Engineer: The binder covers a largely hydrophobic patch of helices, edged by a positively charged loop, on a bacterial chromate resistance exported family protein.

The target is: MKWVTRERPKIDRIACPWLIARFIDKEPEFLYKPTASVLQVAQDTGAIPYDVRGVELTHDGDLCSFDAFLKKYELTDPALQQLTVIVRGADTSRLDLAPQSAGL

The starting minibinder is: MSEEEIIKEFEKLMKEFAKLFQKFVKKKAKKKGKKEDDDEDIEFYAAIYAAMQRAHHLLKGGGLSLESAELLIELFAEMMRHLQRALQQ

Co-folded model of the target and the binder:
Amino acid sequence: MKWVTRERPKIDRIACPWLIARFIDKEPEFLYKPTASVLQVAQDTGAIPYDVRGVELTHDGDLCSFDAFLKKYELTDPALQQLTVIVRGADTSRLDLAPQSAGL
Amino acid sequence: MSEEEIIKEFEKLMKEFAKLFQKFVKKKAKKKGKKEDDDEDIEFYAAIYAAMQRAHHLLKGGGLSLESAELLIELFAEMMRHLQRALQQ
Repeated sequence: MKWVTRERPKIDRIACPWLIARFIDKEPEFLYKPTASVLQVAQDTGAIPYDVRGVELTHDGDLCSFDAFLKKYELTDPALQQLTVIVRGADTSRLDLAPQSAGL
Repeated sequence: MSEEEIIKEFEKLMKEFAKLFQKFVKKKAKKKGKKEDDDEDIEFYAAIYAAMQRAHHLLKGGGLSLESAELLIELFAEMMRHLQRALQQ
């Protein structure tokens, strides 16, 4: 299956491809496009868009895109539920949850 | 893997990531005129290392299952490969 998101590193844009390949899609193809082009590329190629505005598989309130994948694909494994807490806490848009929390 | 082997692998990964991150920061400090993207990339890798530290703390305190730790080793290894590629550019 084809998957498309925006360019530039972010934790969800590394963690979500890992999750897809490991648990969701055995033959994934990952496309990385400029933000303005992602939805058009999804339409033109049939790729599933993620981690962009206006799609199902993206941030929702305090939840990151990784959480959206766990919900949609019903990945209820307790280990994955622990992982998403770590991934969510490393999302730079939520810095008050992540770096200095243990050591202030 | 045994608990001891998992802890050692996690600590090895953290040390390797920290070493690569220091190289990344030094490389970016030598560049002129490209401040905003460099700061975002530094913040991104710093957030990954902070996540490794939290996961390590939980692992040693019994708050992280061994299965979770094995999956996190896989995920953080992927993130370290991303940093390695960034250093080659």

Analyst: The binder's second helix meets the target from Arg8 to Ile14, while its third lies against target Trp18, Leu83 and Ile86. All structures and binding outcomes here are computed estimates, not measurements. Each step mutates the parent, the best binder so far.

Engineer: Do aspartate in place of Glu43 and valine in place of Ala47 represent an improvement?

Analyst: No, predicted binding is neither better nor worse. On the second helix, valine firms up a marginal contact with target Ala90, while position 43 has no lasting partner either way. A tie leaves the parent unchanged.

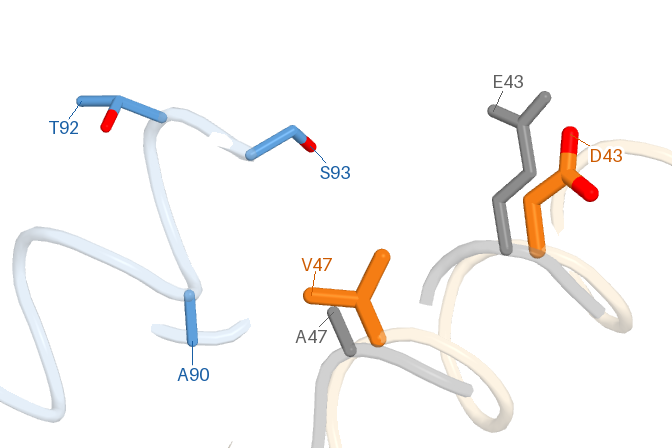
Binder Val47 and Asp43 with target Ala90 and Thr92, showing old side chains in gray, new in orange and target residues in blue. Here and below, any dashes link polar atoms that lie close in one sampled model; only those that persist from model to model count as bonds in the text.

Engineer: What happens with glutamine in place of Asp37 and methionine in place of Glu43?

Analyst: Predicted binding stays put. Glutamine rests against target Arg8 as aspartate does, and methionine finds no steady contact, so neither original charge seems essential.

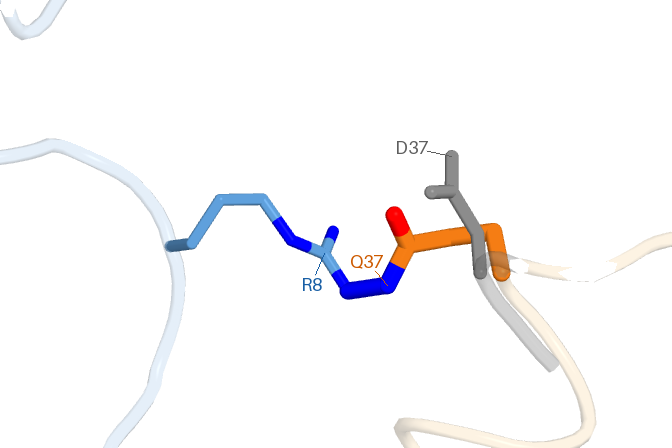
Glutamine in place of Asp37, with target Arg8.

Engineer: How does asparagine in place of Arg54, with isoleucine in place of Ala55, compare with the parent?

Analyst: It falls short in predicted affinity and is dropped. On the second helix, isoleucine settles against target Ile86, while asparagine loses arginine's faint contacts with target Ile86, Gly89 and Ala90. These small shifts don't clearly explain the loss.

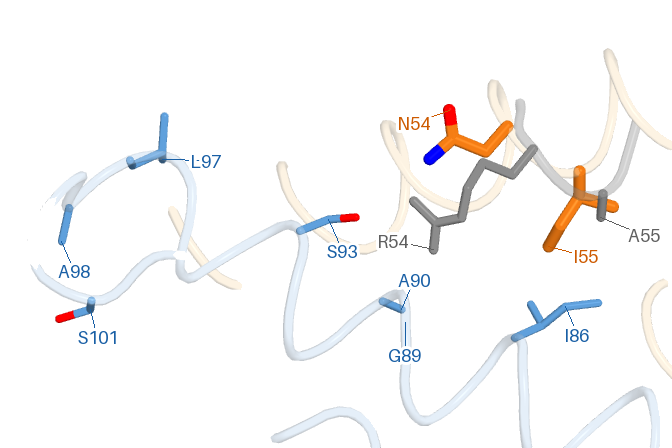
Binder Asn54 and Ile55, with target Ile86, Gly89 and Ala90.

Engineer: What is the impact of asparagine in place of Phe44, tryptophan in place of Leu58, aspartate in place of Leu64 and tyrosine in place of His82?

Analyst: Negligible, the predictions suggest. Asparagine trades packing against target Ile11 and Ile14 for a hydrogen bond to the target's Pro9 backbone. Tyrosine bonds to target Tyr32 and tryptophan reaches target Gln82, but the binder loop around position 64 loses its hydrogen bonds to that glutamine. Gains and losses may cancel.

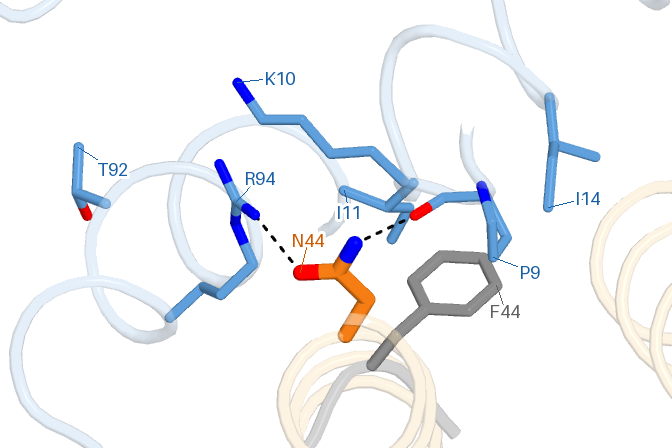
Asparagine in place of Phe44, with target Pro9, Lys10 and Ile11.

Engineer: Is tyrosine in place of Ala51, with isoleucine in place of Ser68, an improvement or a regression?

Analyst: A large predicted regression. Tyrosine, on the second helix, bonds to the target backbone at Gly89 and Ala90. Isoleucine, on the third, cannot keep serine's hydrogen bond to target Gln82, and the adjoining binder loop loses contacts there too. Either mutation could be responsible.

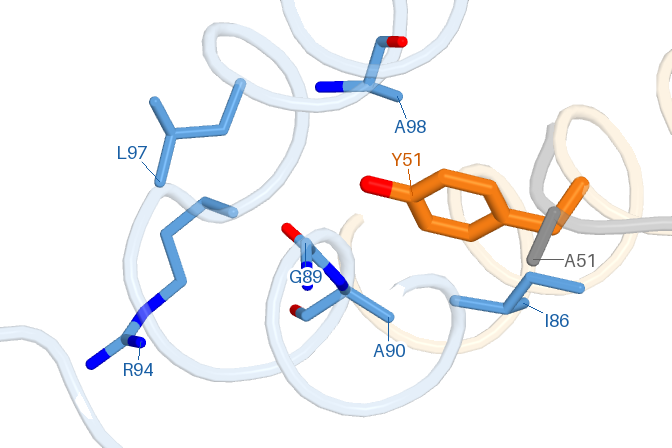
Tyrosine in place of Ala51, with target Gly89 and Ala90.

Engineer: Do threonine in place of Phe44 and threonine in place of Ser68 improve binding?

Analyst: Yes, as modelled, and both enter the parent. Binder Thr44 gives up the ring's contacts with target Ile11 and Ile14 but bonds to the target's Pro9 backbone, and binder Asp41 and Tyr45 close against that proline. Binder Thr68 keeps a hydroxyl for target Gln82, and its extra methyl suits a new contact with target Leu83. Their contributions can't be separated.

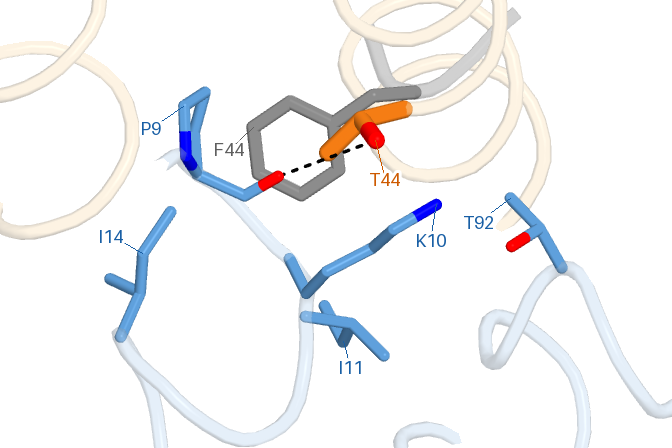
Threonine in place of Phe44, with target Pro9 and Lys10.

Engineer: Are lysine in place of Leu72 and proline in place of Glu74 an improvement?

Analyst: No, a severe predicted regression, with no reliable bound arrangement. The parent's leucine covers target Leu83 and Ile86, and its glutamate meets target Trp18 and Arg22. Lysine would probably bury a charge, and proline may disrupt the third helix.

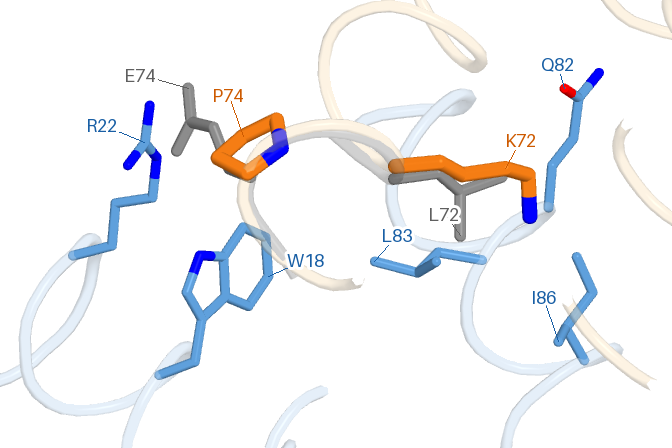
Binder Lys72 and Pro74, with target Trp18, Arg22, Leu83 and Ile86.

Engineer: What happens with aspartate in place of Glu43 and valine in place of Ile48?

Analyst: Computed binding holds steady. The smaller valine still reaches target Ile11 from the second helix, and binder position 43 only grazes the target.

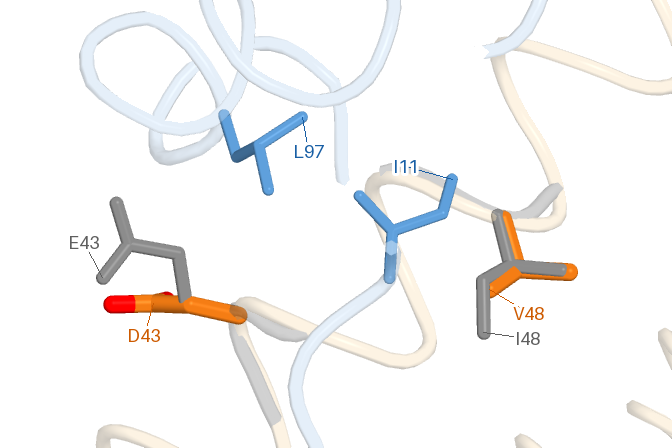
Binder Val48 and Asp43 with target Ile11 and Leu97, the old binder overlaid on the new pose.

Engineer: How does leucine in place of both Gly63 and Glu74 compare with the parent?

Analyst: It matches the parent's predicted affinity closely. Binder loop position 63 bonds to target Gln82 through its backbone, which leucine preserves. Binder Leu74 stays against target Trp18 without the salt bridge to target Arg22, suggesting that bridge is dispensable.

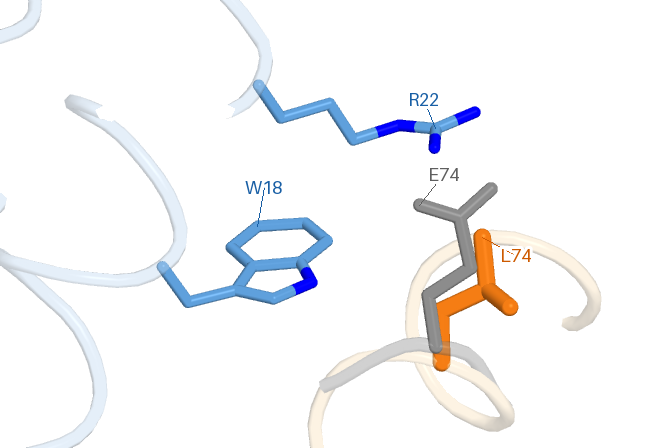
Leucine in place of Glu74, with target Trp18 and Arg22.

Engineer: How would you describe the impact of phenylalanine in place of Glu67 and tryptophan in place of Glu74?

Analyst: Strongly negative, by prediction. Phenylalanine, on the third helix, only brushes target Ala79, as glutamate does. Tryptophan lies against target Trp18 and Arg22, and packing around target Leu83 rearranges. Since leucine is tolerated at binder position 74, bulk seems a likelier cause than the missing bridge.

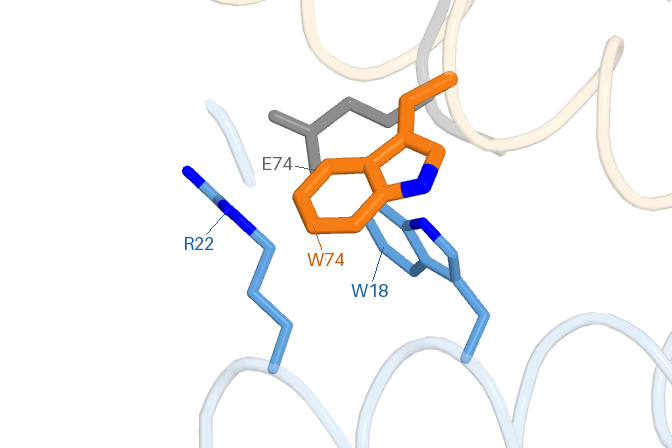
Tryptophan in place of Glu74, with target Trp18 and Arg22.

Engineer: Is glutamine in place of Glu40, with lysine in place of Ala47, an improvement or a regression?

Analyst: A predicted improvement, and both are carried forward. Where alanine touches target Ala90, lysine's long chain reaches target Ile11 and hydrogen-bonds to target Ser93. That plausibly helps, though binder position 40, with no steady contact before or after, also sheds a charge.

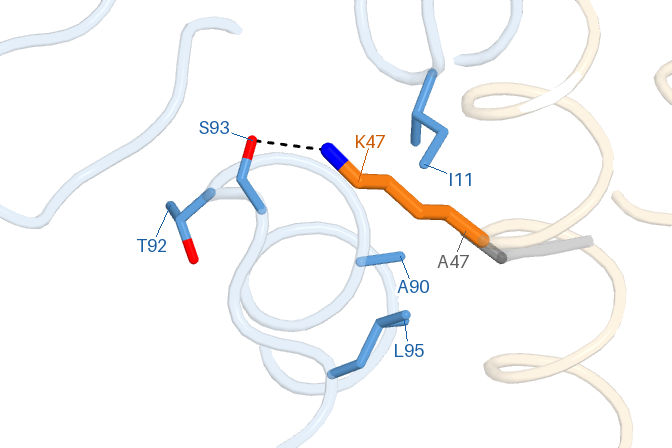
Lysine in place of Ala47, with target Ile11, Ala90 and Ser93.

Engineer: Do phenylalanine in place of Leu75 and isoleucine in place of Met79 improve binding?

Analyst: No, predicted binding is far worse. Phenylalanine keeps target Ala15 and Trp18 and adds target Ile11, Leu83 and Val87, but isoleucine loosens the contact with target Ile14, and binder Thr68 leaves target Leu83. The pair may spoil the seating of the third helix.

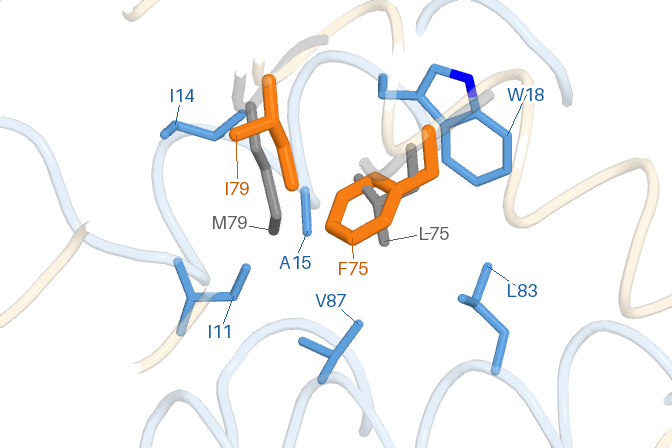
Binder Phe75 and Ile79, with target Ile14, Trp18 and Leu83.

Engineer: Do asparagine in place of Arg54 and lysine in place of Gly63 represent an improvement?

Analyst: No, modelled binding is about the same. Binder position 54 stays peripheral, and lysine retains the backbone bond to target Gln82. The asparagine therefore seems tolerable in this setting.

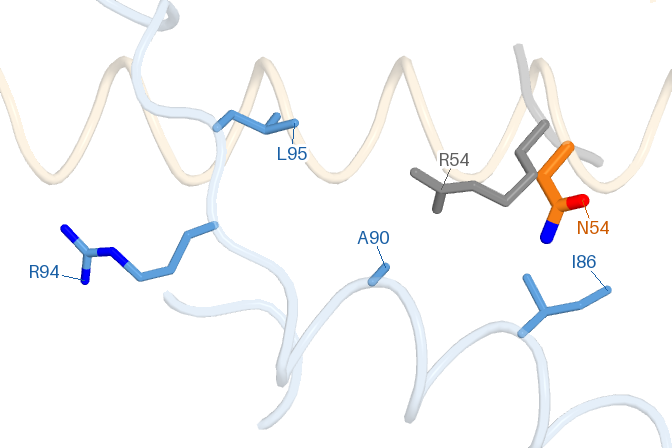
Asparagine in place of Arg54, with target Ile86, Ala90 and Leu95.

Engineer: What happens with phenylalanine in place of Asp41, isoleucine in place of Lys47, glutamate in place of Leu71 and tyrosine in place of Glu74?

Analyst: Predicted binding falls sharply, and no dependable pose emerges. The parent's polar links to target Arg8, Ser93 and Arg22 are all affected, and a charge replaces the leucine nestled among target Trp18, Phe23, Ala79 and Leu80. That charge is a plausible cause, but it isn't isolated.

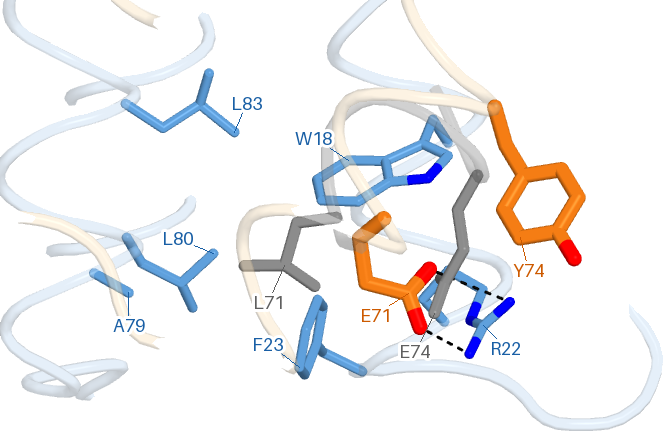
Binder Glu71 and Tyr74, with target Trp18, Arg22, Phe23 and Leu80.

Engineer: How does tyrosine in place of Ala51, with isoleucine in place of Leu75, compare with the parent?

Analyst: It falls far short in predicted affinity. Tyrosine again bonds to the target's Gly89 backbone, while isoleucine exchanges target Ala15 for target Leu83. Both variants with this tyrosine fare badly, hinting that the ring fits poorly, although each carries another mutation.

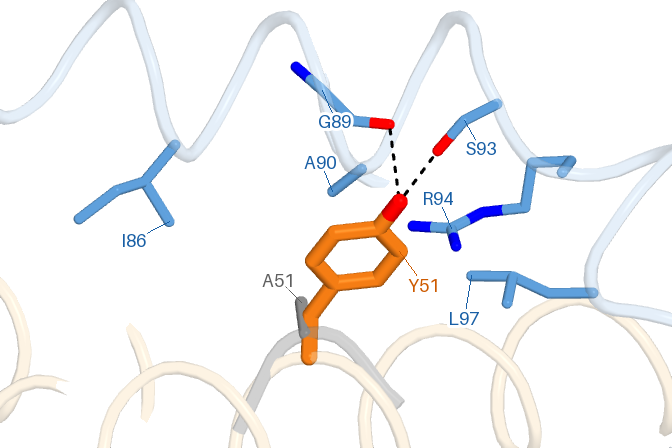
Tyrosine in place of Ala51, with target Ile86, Gly89 and Ala90.

Engineer: What is the impact of isoleucine in place of Ala55 and leucine in place of Glu74?

Analyst: It is expected to be negligible. Isoleucine fills in against target Ile86, and leucine again keeps target Trp18 while losing the salt bridge. Extra hydrophobic contact seems no guarantee of a gain.

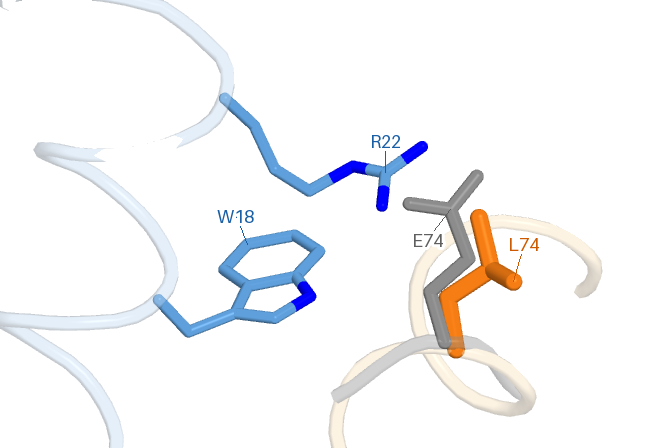
Leucine in place of Glu74, with target Trp18 and Arg22.

Engineer: Are phenylalanine in place of Lys47, alanine in place of Leu71, isoleucine in place of Glu74 and glutamate in place of Leu75 an improvement or a regression?

Analyst: A large predicted regression, with no trustworthy placement. Both parent leucines lie against target Trp18, so shrinking one and charging the other probably undermines the hydrophobic center. Phenylalanine's ring also cannot replace lysine's bond to target Ser93.

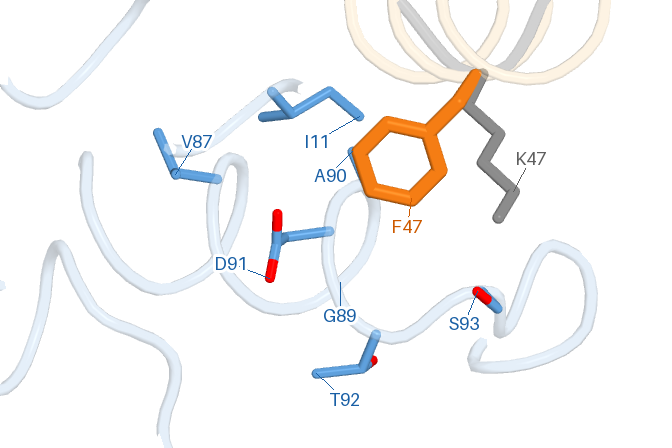
Phenylalanine in place of Lys47, overlaid on the parent's pose, with target Ile11 and Ser93.

Engineer: Do lysine in place of Gln22, aspartate in place of Gln40, methionine in place of Ala51 and serine in place of His82 improve binding?

Analyst: Yes, in the predictions, and all four join the parent. Where alanine hardly reaches, methionine lies across target Ile86, Val87 and Ala90, perhaps adapting better than a rigid ring. Serine keeps histidine's contact with target Ile14, aspartate grazes target Lys10, and lysine, on the first helix, has no steady partner. No single mutation can be credited.

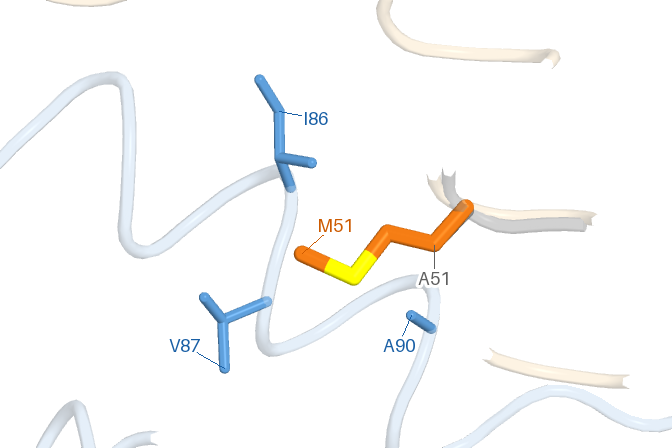
Methionine in place of Ala51, with target Ile86, Val87 and Ala90.

Engineer: Do serine in place of Asp37 and lysine in place of Leu58 represent an improvement?

Analyst: No, predicted binding is level. Serine still touches target Arg8 but loses a backbone hydrogen bond, and lysine gives up leucine's contact with target Ile86. These outlying second-helix positions appear forgiving.

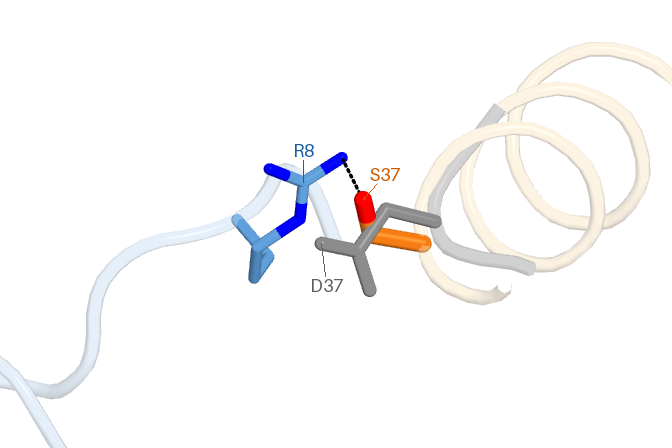
Serine in place of Asp37, with target Arg8.

Engineer: Which design is best overall?

Analyst: The current parent, predicted to bind far better than the start, with a confidently modelled interface. It carries Lys22, Asp40, Thr44, Lys47, Met51, Thr68 and Ser82.

Its sequence is: MSEEEIIKEFEKLMKEFAKLFKKFVKKKAKKKGKKEDDDDDIETYAKIYAMMQRAHHLLKGGGLSLETAELLIELFAEMMRSLQRALQQ

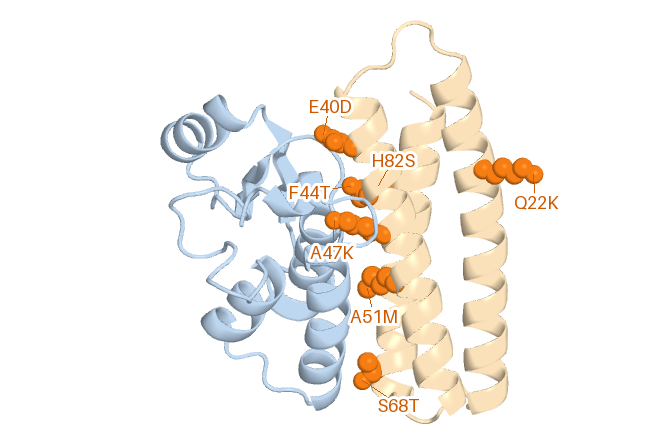
The final complex, with the target pale blue, the binder pale orange and side chains that differ from the start as orange spheres.

Engineer: What does this target want from a binder?

Analyst: The predictions favor leucines at binder positions 71, 72 and 75 over target Trp18, Leu83 and Ile86, flanked by flexible methionines at binder positions 51 and 79. Around that center, they favor small hydroxyl-bearing threonines at 44 and 68 for the target's Pro9 backbone and Gln82, lysine at 47 for target Ser93, and a retained aspartate at 41 for target Arg8. Binder position 74 accepts glutamate or leucine, and 37, 43 and 63 are permissive.

They disfavor variants with charges at the central leucines, proline in the third helix, or aromatic rings at binder positions 51, 74 or 75. Because the mutations come in groups, each preference is an inference, but fit appears to matter more than added contact.